The target is the transcription antitermination protein NusB from Verrucomicrobiota.

Target sequence: MGKRREGREAAVQYLFSCDMHSEAQESQLETFWTLHTAKAGTRQYAETLIKGVLQHQTAIDEHIRGCLVNFSFERLSTVDRNVLRMAVHELLHCPEVPAPVVLNEAIEVAKALSAGESGSFVNGVLDRLAKKLRPNEPRHSRPAPAPNQDSEPGEAHQIQNRE

Starting minibinder sequence: SLREEYERRVEEIIREETEGLEKALEKIGDQYLPERREAREKGSKELEKEAKRLFLTFRLIAIYHFIADLLFRLENAYEDYRRKLAQ

Computed backbone of the complex, before any changes:
């Protein structure tokens, strides 16, 4: 769980940076890892996702555009756009990962890389993507919106020693 | 001359990479400064700290990409220049 989640987060961080420079270069991964301490398994998982997205980005973006309703691709935040890119790559090219897992992981990564509310819009787009790209996979789980971490009474009432 | 051509290429690379970094830093601000403001308005110090951490993290990543890109392109330009001199 932790290695794959961490790998997904790192992949989106790297893709975010690539998106800003309009260049896709794998030779910059080593520099990224000097900043971003990660175990070898986490790096390998992240690099698999990064390379898959970069190799197929045009087709991936076309899929995302086709699942946006009354919202332009260019209005997506850079985090959301690259979370969606990673999710589409997994839906298309990682059949060993069930669609509900792809969707849940994407939502969690979007939340981890945003400080505000971001889950319900991304979840709707992800649900449509999963139905389009995995039509033969049985509909099993409800795509969950951002997990309800803010609703726990005990956690909400605890005083934390953080600034 | 070949040297003048090389020098113009170097200046072009530096200008292009500098402009790219500036645009990247602007996008990072567009992404995370509103989130910091919203967290402050909600009174959530935890969310504000998280937005600041993400802002600084992405800025650092962007700077490292800029350095790596710049060095890679400058090395290639120099190698091309040296190859032309050897012809």
């Amino acid at each position: 769980m932790g290695k794959r989640r961490e790998g997904r987060e790192a992949a989106v961080q790297y893709l975010f940076s690539c998106d800003m420079h309009s260049e896709a270069q794998e030779s910059q991964l080593e520099t990224f890892w000097t900043l971003h301490t990660a175990k070898a398994g986490t790096r390998q998982y992240a690099e698999t996702l990064i390379k898959g997205v970069l190799q197929h980005q045009t087709a991936i973006d076309e899929h995302i555009r086709g699942c946006l309703v009354n919202f332009s691709f260019e209005r997506l935040s850079t985090v959301d756009r690259n979370v969606l890119r990673m999710a589409v790559h997994e839906l298309l090219h990682c059949p060993e990962v069930p669609a509900p897992v792809v969707l849940n992981e994407a939502i969690e990564v979007a939340k981890a890389l945003s400080a505000g509310e971001s889950g319900s819009f991304v979840n709707g787009v992800l649900d449509r993507l999963a139905k389009k790209l995995r039509p033969n996979e049985p509909r099993h789980s409800r795509p969950a919106p951002a997990p309800n971490q803010d609703s726990e009474p005990g956690e909400a009432h605890q005083i934390q020693n953080r600034e | 001359s070949l040297r003048e051509e090389y020098e113009r290429r170097v200046e072009e690379i530096i200008r292009e990479e500098t402009e790219g970094l500036e645009k990247a830093l602007e996008k990072i601000g567009d992404q995370y400064l509103p989130e910091r403001r919203e967290a402050r308005e909600k009174g959530s110090k935890e969310l504000e700290k998280e937005a600041k951490r993400l802002f600084l993290t992405f800025r650092l990543i962007a700077i490292y990409h800029f350095i790596a890109d710049l060095l890679f392109r400058l090395e290639n330009a120099y190698e091309d220049y040296r190859r032309k001199l050897a012809q």

All structures and outcomes here are computed predictions, and none has been confirmed by experiment.

What does Phe72Glu do in the binder's second helix? The starting design has no reliable placement on NusB, so no contacts can be assigned to Phe72. Predicted binding is essentially unchanged, and the start remains the incumbent. With a negative charge in place of the aromatic ring, the placement is still uncertain.

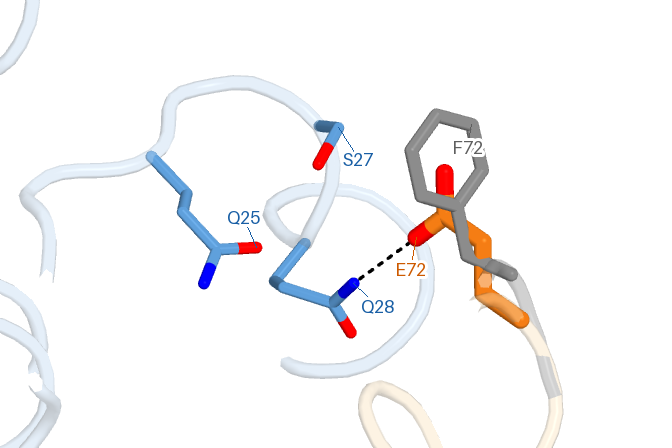
Phe72Glu, with the old side chain in gray, the new one in orange, and target residues Gln25, Ser27 and Gln28 in blue. Here and below, any dashes link polar atoms that lie close in one sampled model; the description keeps to bonds found in a majority of the models.

What happens when Glu50Lys reverses a charge in the same helix? Glu50 likewise has no dependable contacts to describe. The result is a large predicted gain, and this variant becomes the incumbent. Lys50 hydrogen-bonds to the backbone of the target's Lys111 and Ser114 and lies against Ala112 and Ala115. Lysine can donate hydrogen bonds to backbone carbonyl oxygens that glutamate would repel, which probably helps anchor the binder.

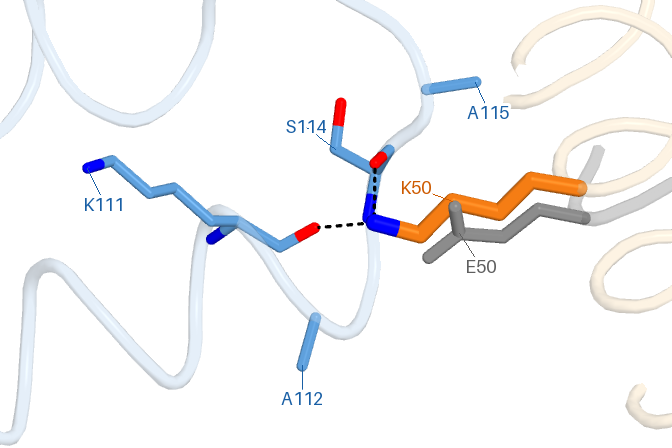
Glu50Lys with target residues Lys111, Ala112, Ser114 and Ala115.

How does Pro34Glu fare in the first helix? Pro34 makes no consistent contact with NusB. The substitution is predicted to improve binding and is kept. Glu34 only grazes the target's Asn161, but contacts shift elsewhere. The binder's Phe58 and His65 now meet the target's Val79 and Cys18, respectively, while the binder's Gln31, Tyr32 and Glu35 lose contacts with the target's Val79, Leu113 and Ser114. Proline disrupts helical hydrogen bonding, so removing it may let the binder seat itself differently.

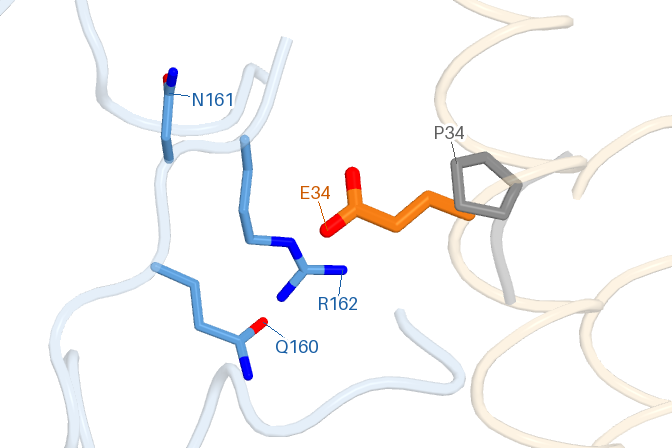
Pro34Glu, with the old binder laid onto the new pose, beside target residues Gln160, Asn161 and Arg162.

What comes of Leu54Thr? Leu54, in the binder's second helix, rests against the target's Leu113 and Ser114. The variant comes out far behind in the prediction, so leucine stays. With threonine, the binder can no longer be placed reliably. This shorter, more polar side chain probably covers the target's leucine poorly, and it is also less suited to a helix.

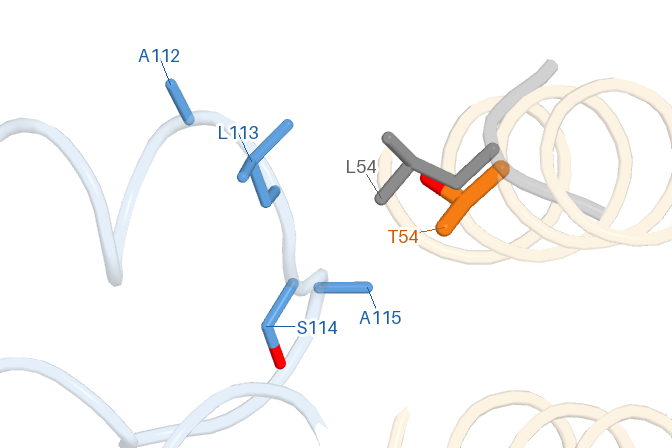
Leu54Thr with target residues Ala112, Leu113, Ser114 and Ala115.

What is the effect of Lys27Tyr? From the binder's first helix, Lys27 touches the target's Met20. This trial yields a predicted gain and a new incumbent. Tyr27 keeps that contact, adds the target's Phe16 and Thr78, and hydrogen-bonds to both the side chain and the backbone of Thr78. Tyrosine seems to suit this mixed surface, offering a ring to the nonpolar residues and a hydroxyl to the polar one.

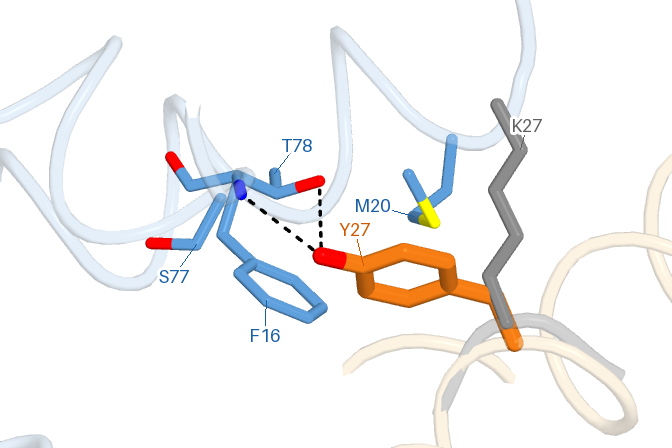
Lys27Tyr with target residues Phe16, Met20, Ser77 and Thr78.

What if Ile61Glu, Ala62Thr and Phe72Asn are made together in the second helix? Ile61 sits against the target's Gln13 and His36, while Ala62 only brushes the target's His21, and Phe72 its Ser27 and Gln28. The combination comes out ahead in the prediction, and all three are carried forward.

Glu61 hydrogen-bonds to the target's Gln13 and touches Phe32, Thr62 meets the target's Met20, and Asn72 has no lasting partner. The binder's Glu17 gains a hydrogen bond to the target's His21, and the binder's Ile28 and Phe66 reach Met20. Meanwhile, the target's Phe16 loses contact with the binder's Tyr27, and the target's Gln28 with the binder's Ala68 and Asp69. The new hydrogen bonds and fuller coverage of Met20 may outweigh these losses, but no single substitution can be credited.

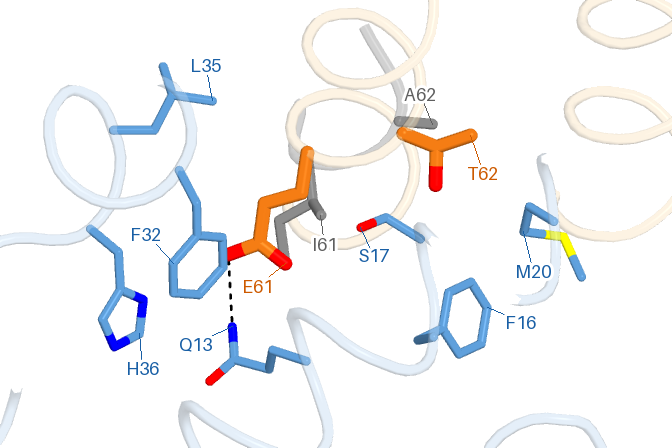
Ile61Glu and Ala62Thr with target residues including Gln13, Met20, Phe32 and His36.

How does the design respond to Glu35Tyr, Glu38Tyr and Ala68Ser? In the first helix, Glu35 hydrogen-bonds to the target's Ser114 and the backbone of Ala115, and Glu38 skims the target's Gly116. In the second, Ala68 touches the target's Thr31. A large predicted loss follows, and the incumbent stands. The variant's position is too uncertain to assign contacts. Two bulky rings might crowd the target's loop, though the trial cannot separate the three changes.

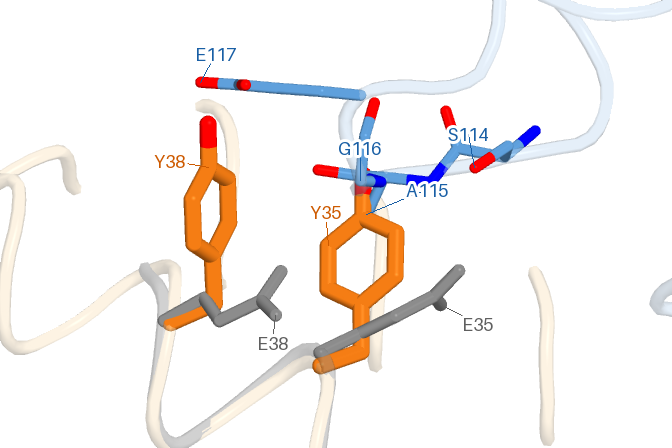
Glu35Tyr and Glu38Tyr, laid onto the earlier design's pose, beside target residues Ser114, Ala115, Gly116 and Glu117.

Where does Phe58Arg leave the design? Phe58 projects from the second helix against the target's Phe16, Val79 and Leu113. The substitution is predicted to impair binding severely and is dropped. No trustworthy arrangement of the complex remains. The likely reason is that this hydrophobic cluster welcomes an aromatic ring but offers little to compensate for burying a charge.

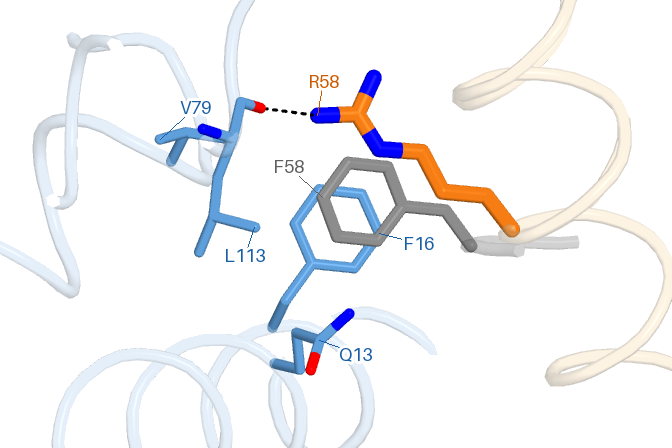
Phe58Arg with target residues Gln13, Phe16, Val79 and Leu113.

What about Ala68Gly with Asp69Ser, further along the second helix? Ala68 lies against the target's Thr31, and Asp69 touches and hydrogen-bonds to the target's His21. The pair is predicted to improve binding and joins the incumbent. Ser69 keeps both interactions with His21, while Gly68 only glances off the target's Gln28. These contacts do not explain the gain, and neither substitution is tested alone.

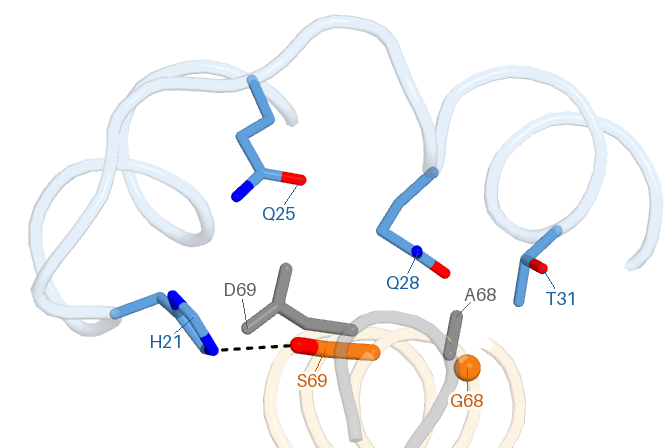
Ala68Gly and Asp69Ser with target residues His21, Gln25, Gln28 and Thr31.

What does Glu61Ala change? The binder's Glu61 hydrogen-bonds to the target's Gln13 and presses against both Gln13 and Phe32. Alanine comes out behind in the prediction, so glutamate is retained. Ala61 loses those interactions and makes only faint contact with the target's Ser17 and Leu35. This suggests that glutamate's reach and hydrogen bonding are useful here, although it does not show how glutamate alone compares with the original isoleucine.

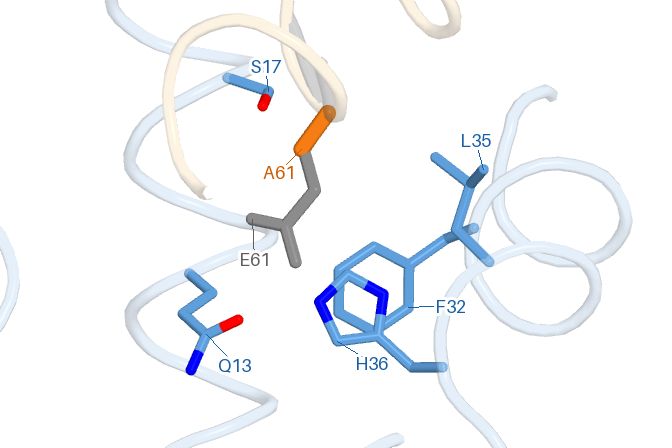
Glu61Ala with target residues Gln13, Ser17, Phe32, Leu35 and His36.

What happens when Glu35Asp shortens an acidic side chain by one carbon? The binder's Glu35 rests on the target's Ala115 and hydrogen-bonds to its backbone and to Ser114. The prediction is about level, leaving the incumbent in place. Asp35 still touches Ala115 but makes neither hydrogen bond, and the binder's Lys50 loses its own contact with Ala115. Those hydrogen bonds thus appear dispensable, and their loss alone is unlikely to explain the earlier trial containing Glu35Tyr.

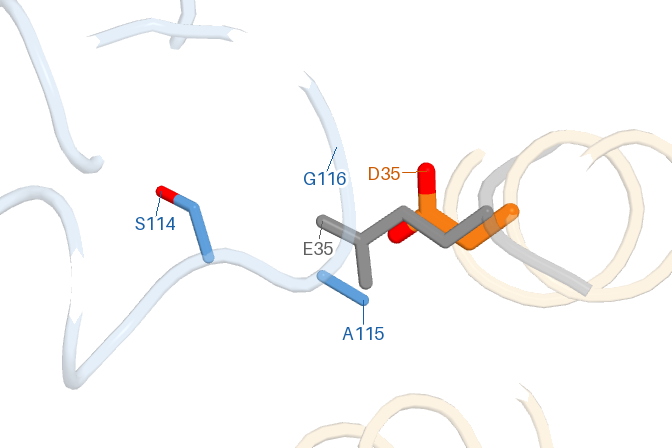
Glu35Asp with target residues Ser114, Ala115 and Gly116.

How does Tyr64Ala compare with the incumbent? Tyr64, in the second helix, leans on the target's Thr31 and Leu35. There is no clear predicted gain or loss, and tyrosine stays. Ala64 just brushes those residues and the target's Gln28, while the binder's Phe58 loses touch with the target's Leu113. Despite its size and place at the interface, the tyrosine ring apparently adds little.

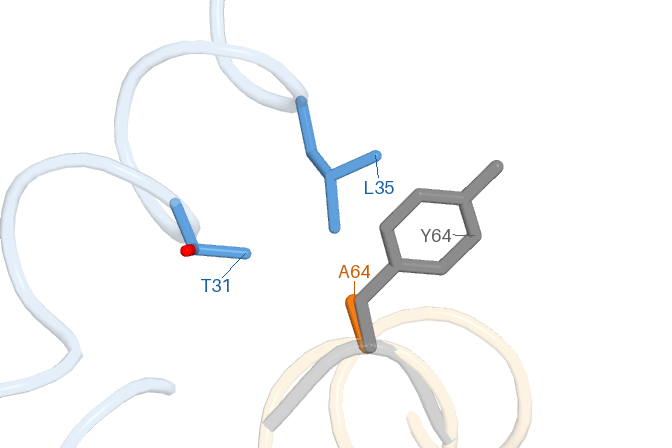
Tyr64Ala with target residues Thr31 and Leu35.

What follows from Glu46Leu? Glu46 belongs to the second helix and has no regular partner on NusB. Predicted binding hardly moves, and the substitution is not kept. Leu46 finds no partner either, so the position probably tolerates both charged and nonpolar side chains because it lies outside the interface.

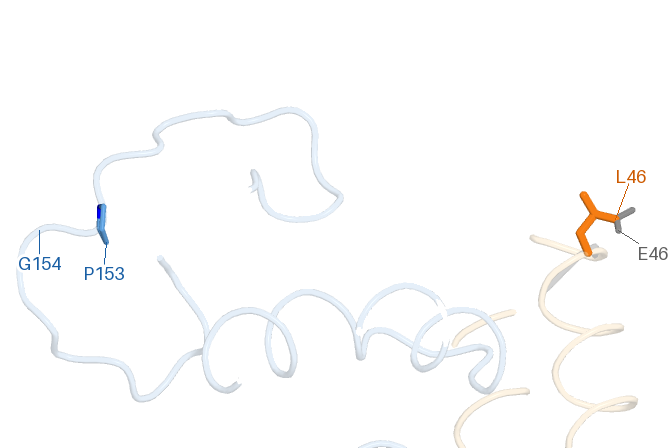
Glu46Leu with target residues Pro153 and Gly154.

What do Tyr27Leu and Gln31Met do together in the first helix? Tyr27 contacts the target's Met20 and Thr78, hydrogen-bonding to the latter's side chain and backbone, while Gln31 lightly touches the target's Phe16. The pair brings a large predicted loss and is set aside. Leu27 retains only Met20, and Met31 settles against Phe16. The binder's Glu61 gains a hydrogen bond to the target's His36, but the binder's Thr62 parts from Met20. Losing the hold on Thr78 is a plausible cause, consistent with the Lys27Tyr trial, though Met31 may share responsibility.

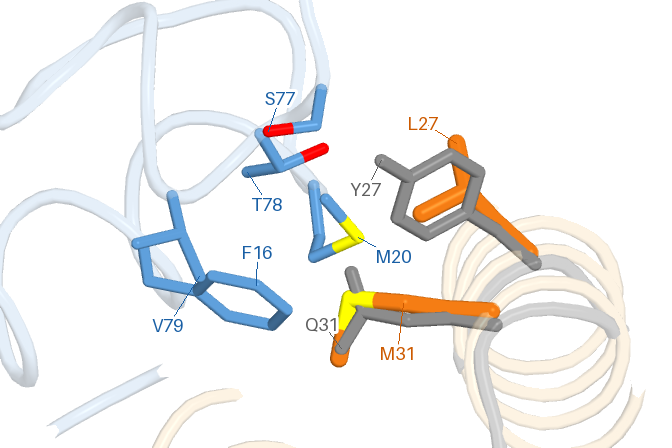
Tyr27Leu and Gln31Met with target residues Phe16, Met20, Ser77, Thr78 and Val79.

What results from pairing His65Phe with Ser69Met in the second helix? His65 nestles among the target's Tyr14, Ser17, Cys18, His21 and Gln28, and the binder's Ser69 hydrogen-bonds to that same His21. In the prediction the variant roughly ties with the incumbent, which is retained. Phe65 keeps the same neighbors, while Met69 gives up the hydrogen bond and lies along the target's His21, Gln25 and Gln28. Either ring seems to fit position 65, and added packing may offset the missing bond.

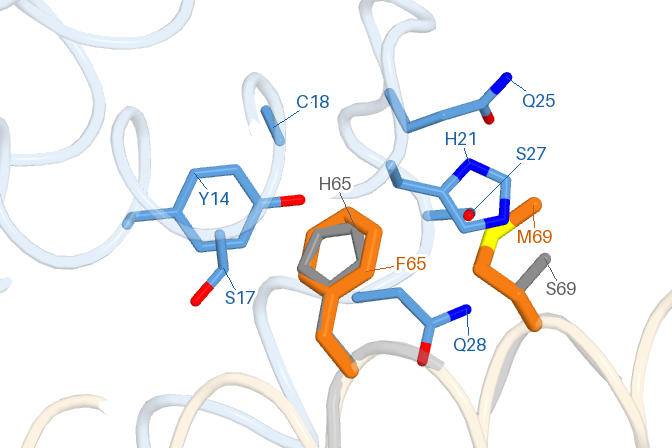
His65Phe and Ser69Met with target residues including Tyr14, Ser17, Cys18, His21, Gln25 and Gln28.

Which design ranks best overall? It is the one carrying Lys27Tyr, Pro34Glu, Glu50Lys, Ile61Glu, Ala62Thr, Ala68Gly, Asp69Ser and Phe72Asn. It comes out far ahead of the start in the prediction, with a confidently modelled interface.

Final sequence: SLREEYERRVEEIIREETEGLEKALEYIGDQYLEERREAREKGSKELEKKAKRLFLTFRLETIYHFIGSLLNRLENAYEDYRRKLAQ

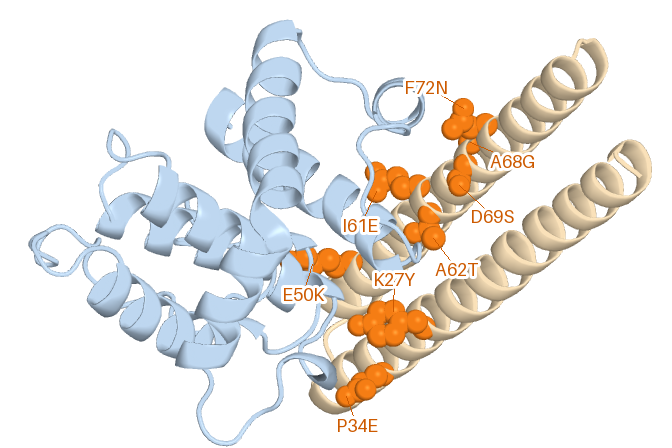
The whole final complex, with the target in pale blue, the binder in pale orange, and side chains that differ from the start as orange spheres.

What, then, does NusB want from a binder? The predictions favor lysine at binder position 50, donating hydrogen bonds to the target's backbone at Lys111 and Ser114. They favor hydrophobic side chains at 54 and 58, with leucine against the target's Leu113 and phenylalanine against its Phe16, Val79 and Leu113. Tyrosine suits position 27, where it spans the target's Met20 and Thr78, and glutamate suits 61, where it reaches the target's Gln13. Glutamate is preferred to proline at 34, and glycine at 68 with serine at 69 is favored as a pair.

The predictions are largely indifferent to aspartate at 35, leucine at 46, alanine at 64, and phenylalanine at 65 combined with methionine at 69. They argue against glutamate at 50, threonine at 54, arginine at 58 and alanine at 61. They also disfavor two combinations: leucine at 27 with methionine at 31, and tyrosines at 35 and 38 with serine at 68.